Designing a minibinder against ChaB

The starting design is a 71-residue helical minibinder that rests its first and third helices against the cation transport regulator ChaB from Cyanobacteriota. All structures here are computer models, and the effects on binding are predicted from them rather than measured.

Target sequence: MAYENLEQLPQEVKELTSEGQKLFMTAFNASVSDGLSDEKAHDVAWNSVKNSFAQDAEGNWQFKAGMREHDTTTGTIPHS

Starting binder sequence: PSRKEVERDFIDIFDELARNYPQGREPLRELRKKLLAGKSSLTSILHDINKIFPEFIRKIEEEERRRRLNN

Co-folded model of the target and the binder:
């Protein structure tokens, strides 16, 4: 069964930012609409959220780029 | 949910991200066009989002970091 609004999302999903919650709901509903099982749609939805966001050690969701450990993103482009 | 309902949700995401993160505006606009053309599956649109997010998220992180250093 698809989610119709953010209030219907599981409790653990409600801990996401509003952007993450919207992405989760949209990805789940898209998967169901395309004919995936609810279990598969749930996996797809979490994978989509985890692609853009990640939990830090304290459980706070942040953009994945901030957690990606880029060696070269804090300053100027590294030398060639 | 109907395809139209999911399309509306995608459009809301595209508009919100493009408004808050102008660095991704052009790729999101192209995805919106692809979505509204109706020729792609919804999971294909989602896959395209997953491909472009790392690039413009990197740019968003730089901008936010610079703004925080000034605050």
């Amino acid at each position: 069964m698809a989610y119709e609004n953010l209030e219907q999302l599981p409790q653990e999903v409600k801990e996401l930012t509003s952007e993450g919650q919207k992405l989760f709901m949209t990805a789940f509903n898209a998967s169901v609409s395309d004919g995936l099982s609810d279990e598969k749609a749930h996996d797809v939805a979490w994978n989509s959220v985890k692609n853009s966001f990640a939990q830090d050690a304290e459980g706070n969701w942040q953009f994945k780029a901030g957690m990606r450990e880029h060696d070269t993103t804090t300053g100027t482009i590294p030398h060639s | 949910p109907s395809r139209k309902e999911v399309e509306r949700d995608f459009i809301d995401i595209f508009d919100e991200l493009a408004r808050n993160y102008p660095q991704g505006r052009e790729p999101l606009r192209e995805l919106r066009k692809k979505l509204l053309a109706g020729k792609s599956s919804l999971t294909s649109i989602l896959h395209d989002i997953n491909k472009i997010f790392p690039e413009f998220i990197r740019k968003i992180e730089e901008e936010e970091r610079r703004r925080r250093l000034n605050n």

On the binder's first helix, Val6, Asp9, Phe10 and Ile13 cover a helical stretch of the target from Lys22 to Ala30, and Asp12 forms a salt bridge with target Lys22. The third helix places Leu42, Thr43 and Leu46 near target Ala27 to Asp34, then runs past target Ser52 and Ala65. Each candidate below mutates the binder and is compared with the incumbent, the best design so far.

What does Phe10→Glu do in the first helix?

Result: Predicted binding is greatly reduced. The phenylalanine ring lies against target Thr26 and Ala30, whereas the glutamate variant cannot be placed reliably. A likely reason is that this patch gives a buried charge nothing in return for losing its water.

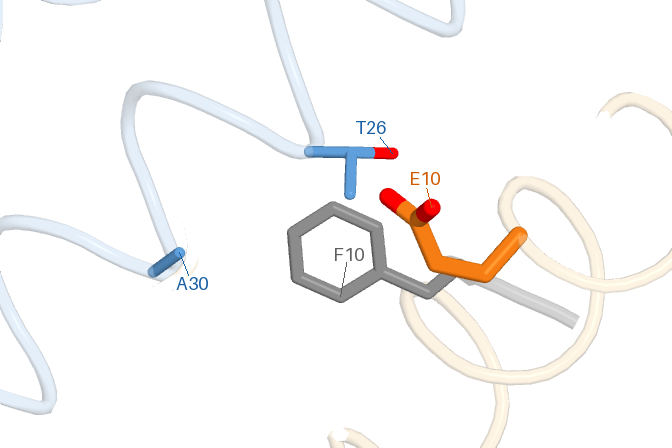
Phe10→Glu laid onto the earlier pose, with the old side chain gray, the new one orange, and target Thr26 and Ala30 blue. The close-ups each come from a single predicted structure, whose polar contacts are dashed; some don't hold up in repeat predictions, and the text doesn't count them.

How does the neighbouring mutation Asp9→Ile fare?

Result: The candidate is a poorer predicted binder. Asp9 sits against target Thr26, but with isoleucine the binder's position is too uncertain to assign contacts. A branched, nonpolar side chain may suit this partly polar spot badly.

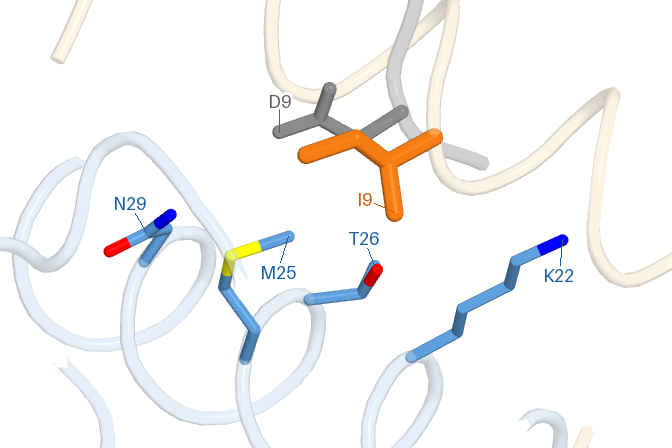
Asp9→Ile with target Lys22, Met25, Thr26 and Asn29.

Does shortening an acid in the third helix, Glu61→Asp, matter?

Result: Predicted binding is about the same, so the starting design stays. Glu61 rests on target Ala65, while aspartate only grazes target Arg68. Binder Phe53 gains contact with target Phe63, and binder Glu64 pairs with target Arg68, without a net benefit.

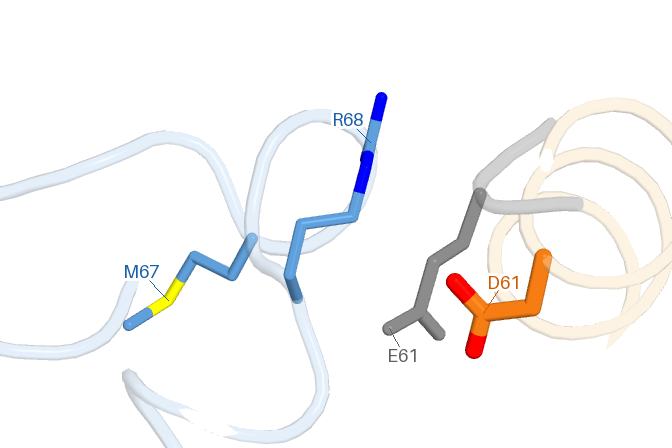
Glu61→Asp with target Met67 and Arg68, the old binder laid onto the new pose.

What follows from exchanging isomers in the first helix, Ile13→Leu?

Result: Predicted binding is improved, and this candidate becomes the incumbent. Both side chains touch target Lys22, Leu23 and Thr26. Leucine branches farther from the backbone and generally favors helices, which may help it fit. Elsewhere, binder Pro1 reaches target Val32 and Ser33, making a backbone hydrogen bond to the latter, while binder Asp12 loses its salt bridge.

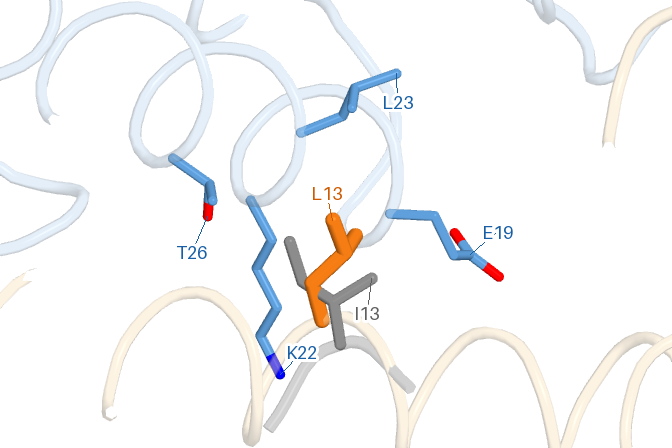
Ile13→Leu with target Glu19, Lys22, Leu23 and Thr26.

What happens with Pro1→Met at the binder's amino terminus?

Result: Predicted binding is essentially unchanged, and proline stays. Methionine keeps target Ala2 and Asn29 but gives up Val32 and Ser33, including the hydrogen bond. Those contacts therefore seem to contribute little.

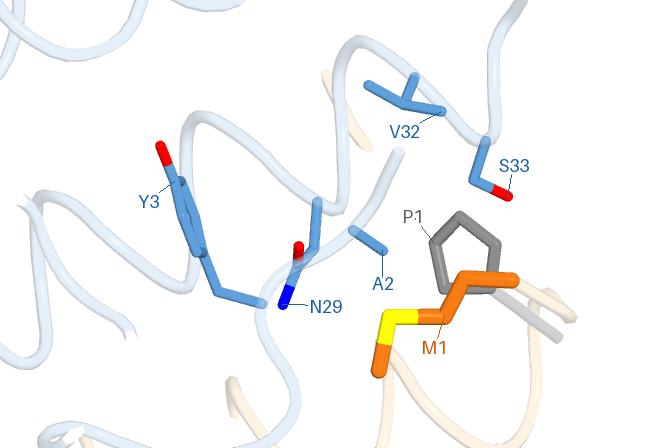
Pro1→Met with target Ala2, Tyr3, Asn29, Val32 and Ser33.

How does the third helix take Ile60→Val?

Result: The candidate is predicted to bind about as well as the incumbent and is set aside. Isoleucine only brushes target Ala65, and the smaller valine makes no lasting contact, so there was probably little to lose.

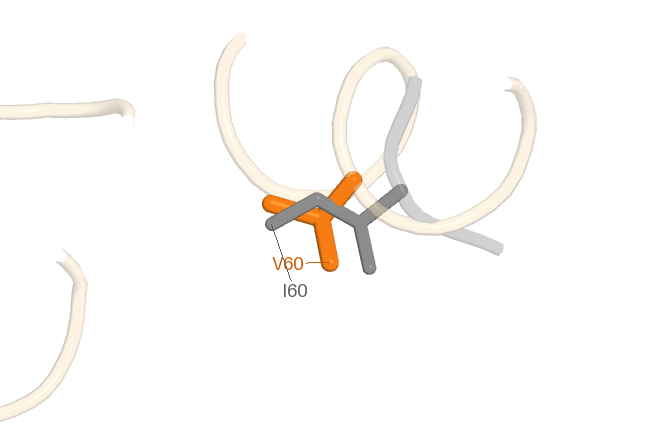
Ile60→Val, the old binder laid onto the new pose, with no target residue near enough to draw.

What about Tyr21→Lys, in the loop after the first helix?

Result: Predicted binding hardly moves, and tyrosine is retained. Its ring leans on target Phe63, which lysine scarcely reaches. That aromatic contact appears dispensable in this design.

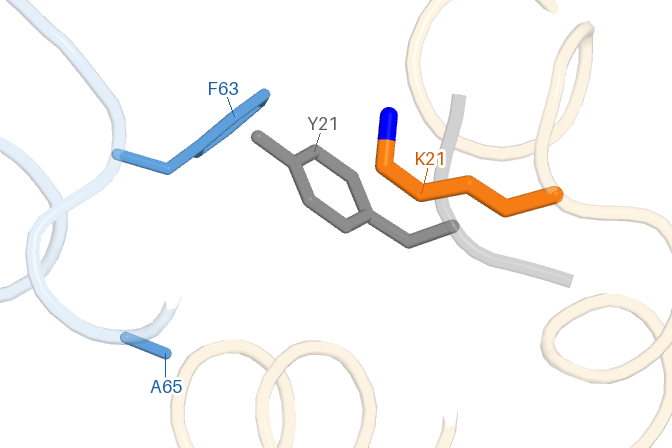
Tyr21→Lys with target Phe63 and Ala65.

What does Pro1→Glu + Leu13→Tyr do to the terminus and first helix?

Result: The pair is predicted to destabilize the complex. Glu1 retains only target Ala2, and Tyr13 keeps target Leu23 but loses Lys22 and Thr26. The ring may be too bulky for the space leucine fills, although the effects of the two mutations cannot be separated.

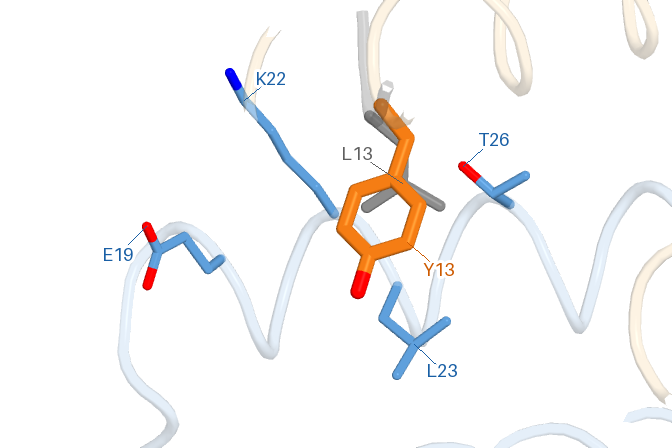
Leu13→Tyr with target Glu19, Lys22, Leu23 and Thr26.

Does Glu64→Asp, late in the third helix, make a difference?

Result: Predicted binding stays level, and the incumbent stands. Neither acid holds a steady contact with the target, and the charge is conserved, which plausibly explains the tie.

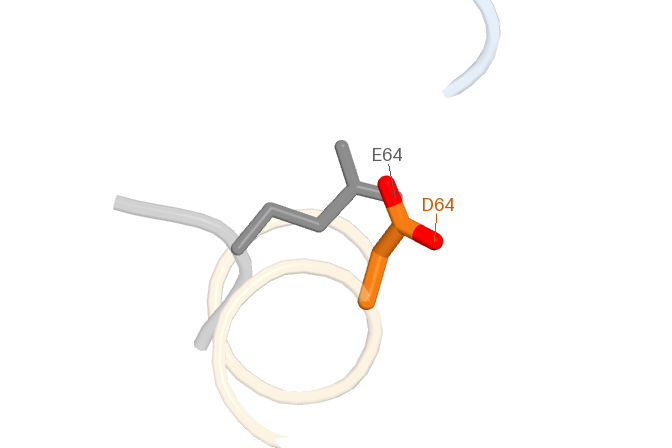
Glu64→Asp, the old binder laid onto the new pose, with no target residue within drawing range.

What comes of removing a charge near the binder's tail with Arg68→Ala?

Result: This is neither a better nor a poorer predicted binder, so arginine stays. It only skims target Glu69, and alanine has no persistent partner. Binder Arg65 comes close to the similarly charged Arg68 of the target, at no evident cost.

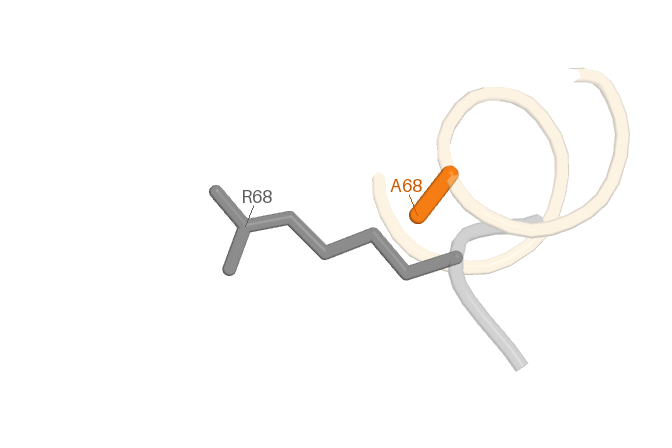
Arg68→Ala, the old binder laid onto the new pose, with no target residue close enough to show.

How does trimming the third helix with Ile57→Ala turn out?

Result: Predicted binding is roughly unchanged, and isoleucine is kept. Alanine still meets target Lys64 and Ala65, suggesting that bulk is not essential here. Binder Pro1 also loses its backbone hydrogen bond to target Ser33.

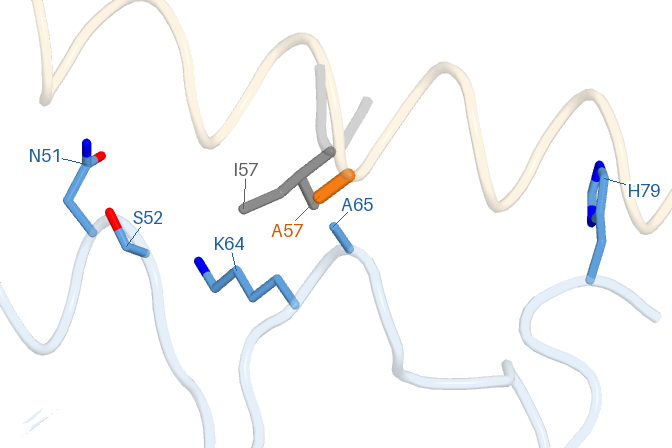
Ile57→Ala with target Asn51, Ser52, Lys64, Ala65 and His79.

What is the effect of Glu26→Leu in the binder's second helix?

Result: The complex is predicted to be about as stable as before, so the incumbent holds. Neither residue engages the target consistently. Added hydrophobic surface presumably offers little when it has nothing to cover.

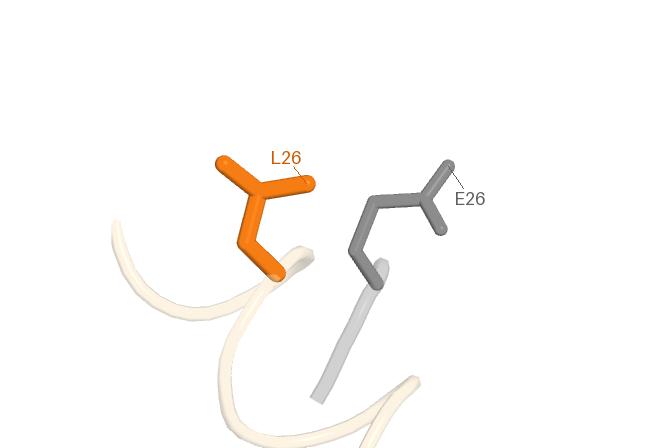
Glu26→Leu, with no target residue near enough to draw.

How does Asp9→Gln + Phe53→Leu, spanning the first and third helices, compare?

Result: The candidate is a better predicted binder, and both mutations join Leu13 in the incumbent. Gln9 preserves aspartate's contact with target Thr26 and hydrogen bond to Asn29, while adding contact with target Met25 and a hydrogen bond to the backbone of Tyr3. Glutamine is longer and can both donate and accept hydrogen bonds, which may explain its reach.

Leu53 stays on target Ser52 but lacks the ring's contact with target Phe63. Binder Asp12 regains its salt bridge to target Lys22, and binder Pro1 no longer rests on target Ser33. The glutamine contacts are suggestive, but neither mutation can be credited alone.

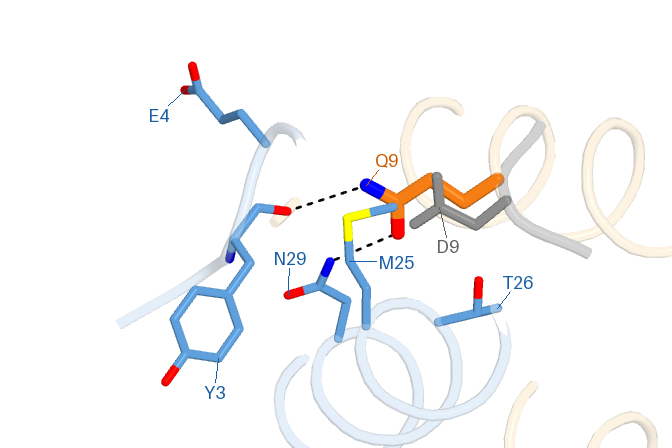
Asp9→Gln with target Tyr3, Glu4, Met25, Thr26 and Asn29.

What if the first helix trades one hydrophobic residue for another, Phe10→Leu?

Result: Predicted binding is reduced. Phenylalanine spans target Thr26 and Ala30, while leucine reaches only Thr26. Together with the glutamate candidate, this suggests that the position needs breadth as well as nonpolar character.

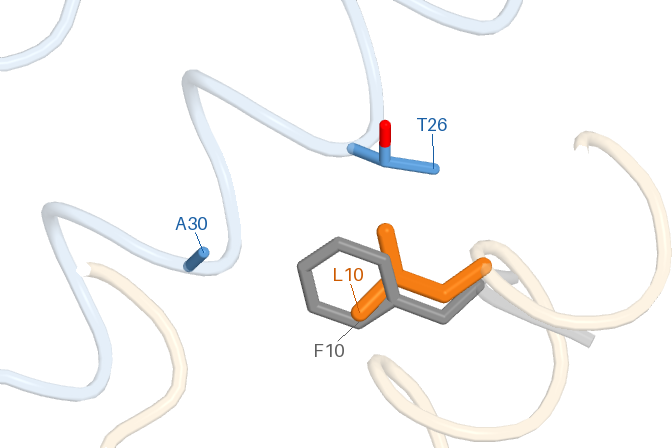
Phe10→Leu with target Thr26 and Ala30.

How do the charge changes Lys4→Glu + Tyr21→Lys play out in the first helix and following loop?

Result: Predicted binding is much the same, and neither is carried forward. Position 4 has no regular target contact either way. Lys21 trades tyrosine's contact with target Phe63 for a salt bridge to target Glu19, which loses its hydrogen bond from binder Asn20. Binder Leu17 meets target Phe63, and binder Arg65 pairs with target Glu69. These gains and losses may cancel.

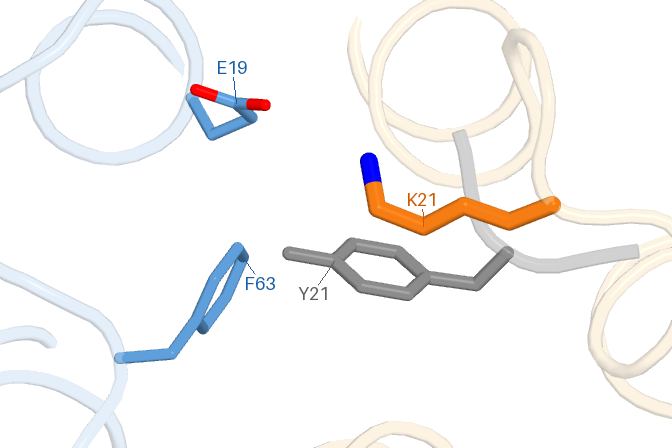
Tyr21→Lys with target Glu19 and Phe63.

What does Leu13→Ala + Asn20→His do within the first helix?

Result: The pair is predicted to destabilize the complex severely. Leucine lies against target Lys22 and Leu23, whereas alanine just grazes Thr26. His20 keeps asparagine's hydrogen bond to target Glu19 and also presses against it. Binder Gln9 loses its bond to target Tyr3, and binder Glu16 leaves target Ser18, although the third helix gains contacts with target Lys64 and Ala65. A gap at position 13 is a plausible cause, but histidine may share the blame.

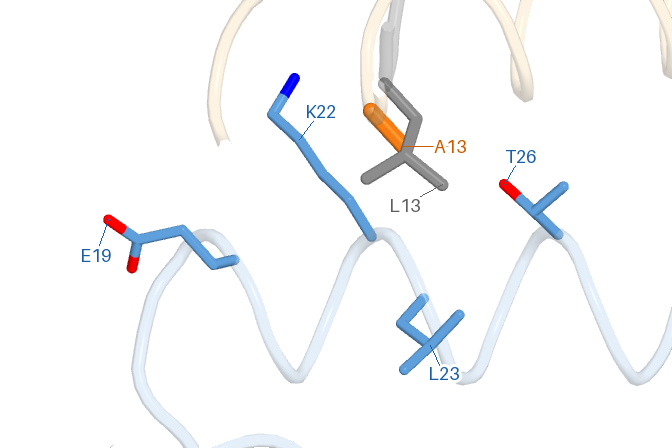
Leu13→Ala with target Glu19, Lys22, Leu23 and Thr26.

What happens when Phe56→Ile replaces a ring in the third helix?

Result: Predicted binding is greatly improved, making this the incumbent. Phenylalanine has no stable target contact, but isoleucine settles against target Phe63. The compact side chain may let the helix seat better, since binder Ile57 gains target Ser52 and binder Ile60 gains target Ala65. Binder Tyr21 also forms a hydrogen bond to target Glu19, while binder Thr43 loses its backbone bond to target Asp34.

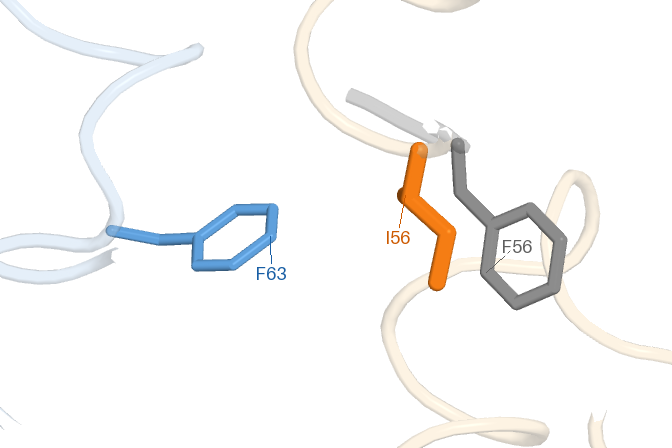
Phe56→Ile with target Phe63.

How does the same helix respond to Leu46→Glu + Ile57→Val?

Result: The candidate is a poorer predicted binder. Like leucine, Glu46 touches target Ala27, and it adds a hydrogen bond to target Ser48. Val57 keeps target Phe63, Lys64 and Ala65 but loses Ser52. Binder Pro1, Val6 and Gln9 each shed a packing contact, despite new contacts elsewhere with target Glu4 and Ala30. Since position 57 tolerated alanine earlier, partial burial of Glu46 is the likelier cause, though it is not tested alone.

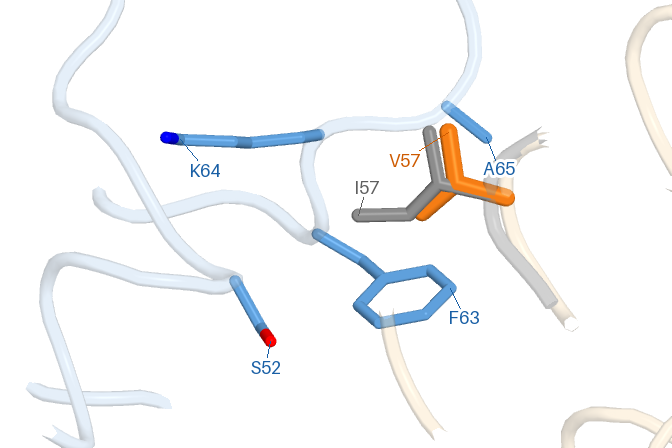
Ile57→Val with target Ser52, Phe63, Lys64 and Ala65.

The best design overall carries Asp9→Gln + Ile13→Leu + Phe53→Leu + Phe56→Ile. It is a far better predicted binder than the start, and its interface is modelled with confidence.

Final binder sequence: PSRKEVERQFIDLFDELARNYPQGREPLRELRKKLLAGKSSLTSILHDINKILPEIIRKIEEEERRRRLNN

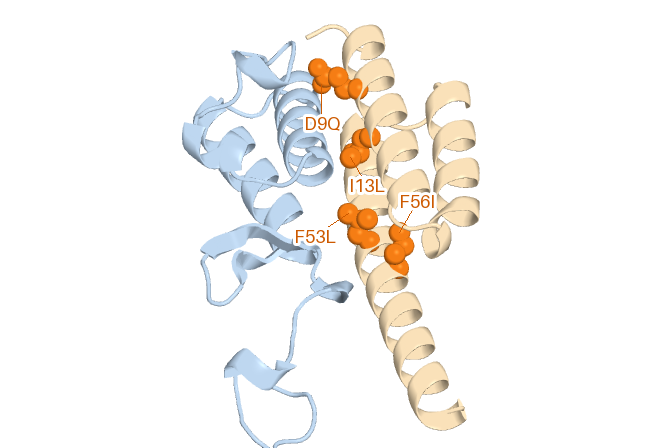
The final complex, with the target pale blue, the binder pale orange, and side chains that differ from the start as orange spheres.

The predictions favor a binder whose first helix covers target Lys22 to Ala30 with closely fitting hydrophobic residues: a broad phenylalanine at position 10 and leucine at 13. Beside them, they favor a polar residue at 9, where glutamine bonds to target Tyr3 and Asn29, though its benefit is seen only together with Leu53. On the third helix, they strongly favor isoleucine over phenylalanine at 56, where it joins binder Leu53 and Ile57 around target Phe63. Binder position 46 is probably best kept nonpolar.

The predictions argue against an acid or a smaller side chain at binder position 10 and against isoleucine at 9. Less certainly, because the evidence comes from paired mutations, they disfavor a tiny or bulky residue at 13. The single substitutions at binder positions 1, 21, 26, 57, 60, 61, 64 and 68 leave predicted binding about the same, so side-chain fit at positions 9, 10, 13 and 56 deserves attention first.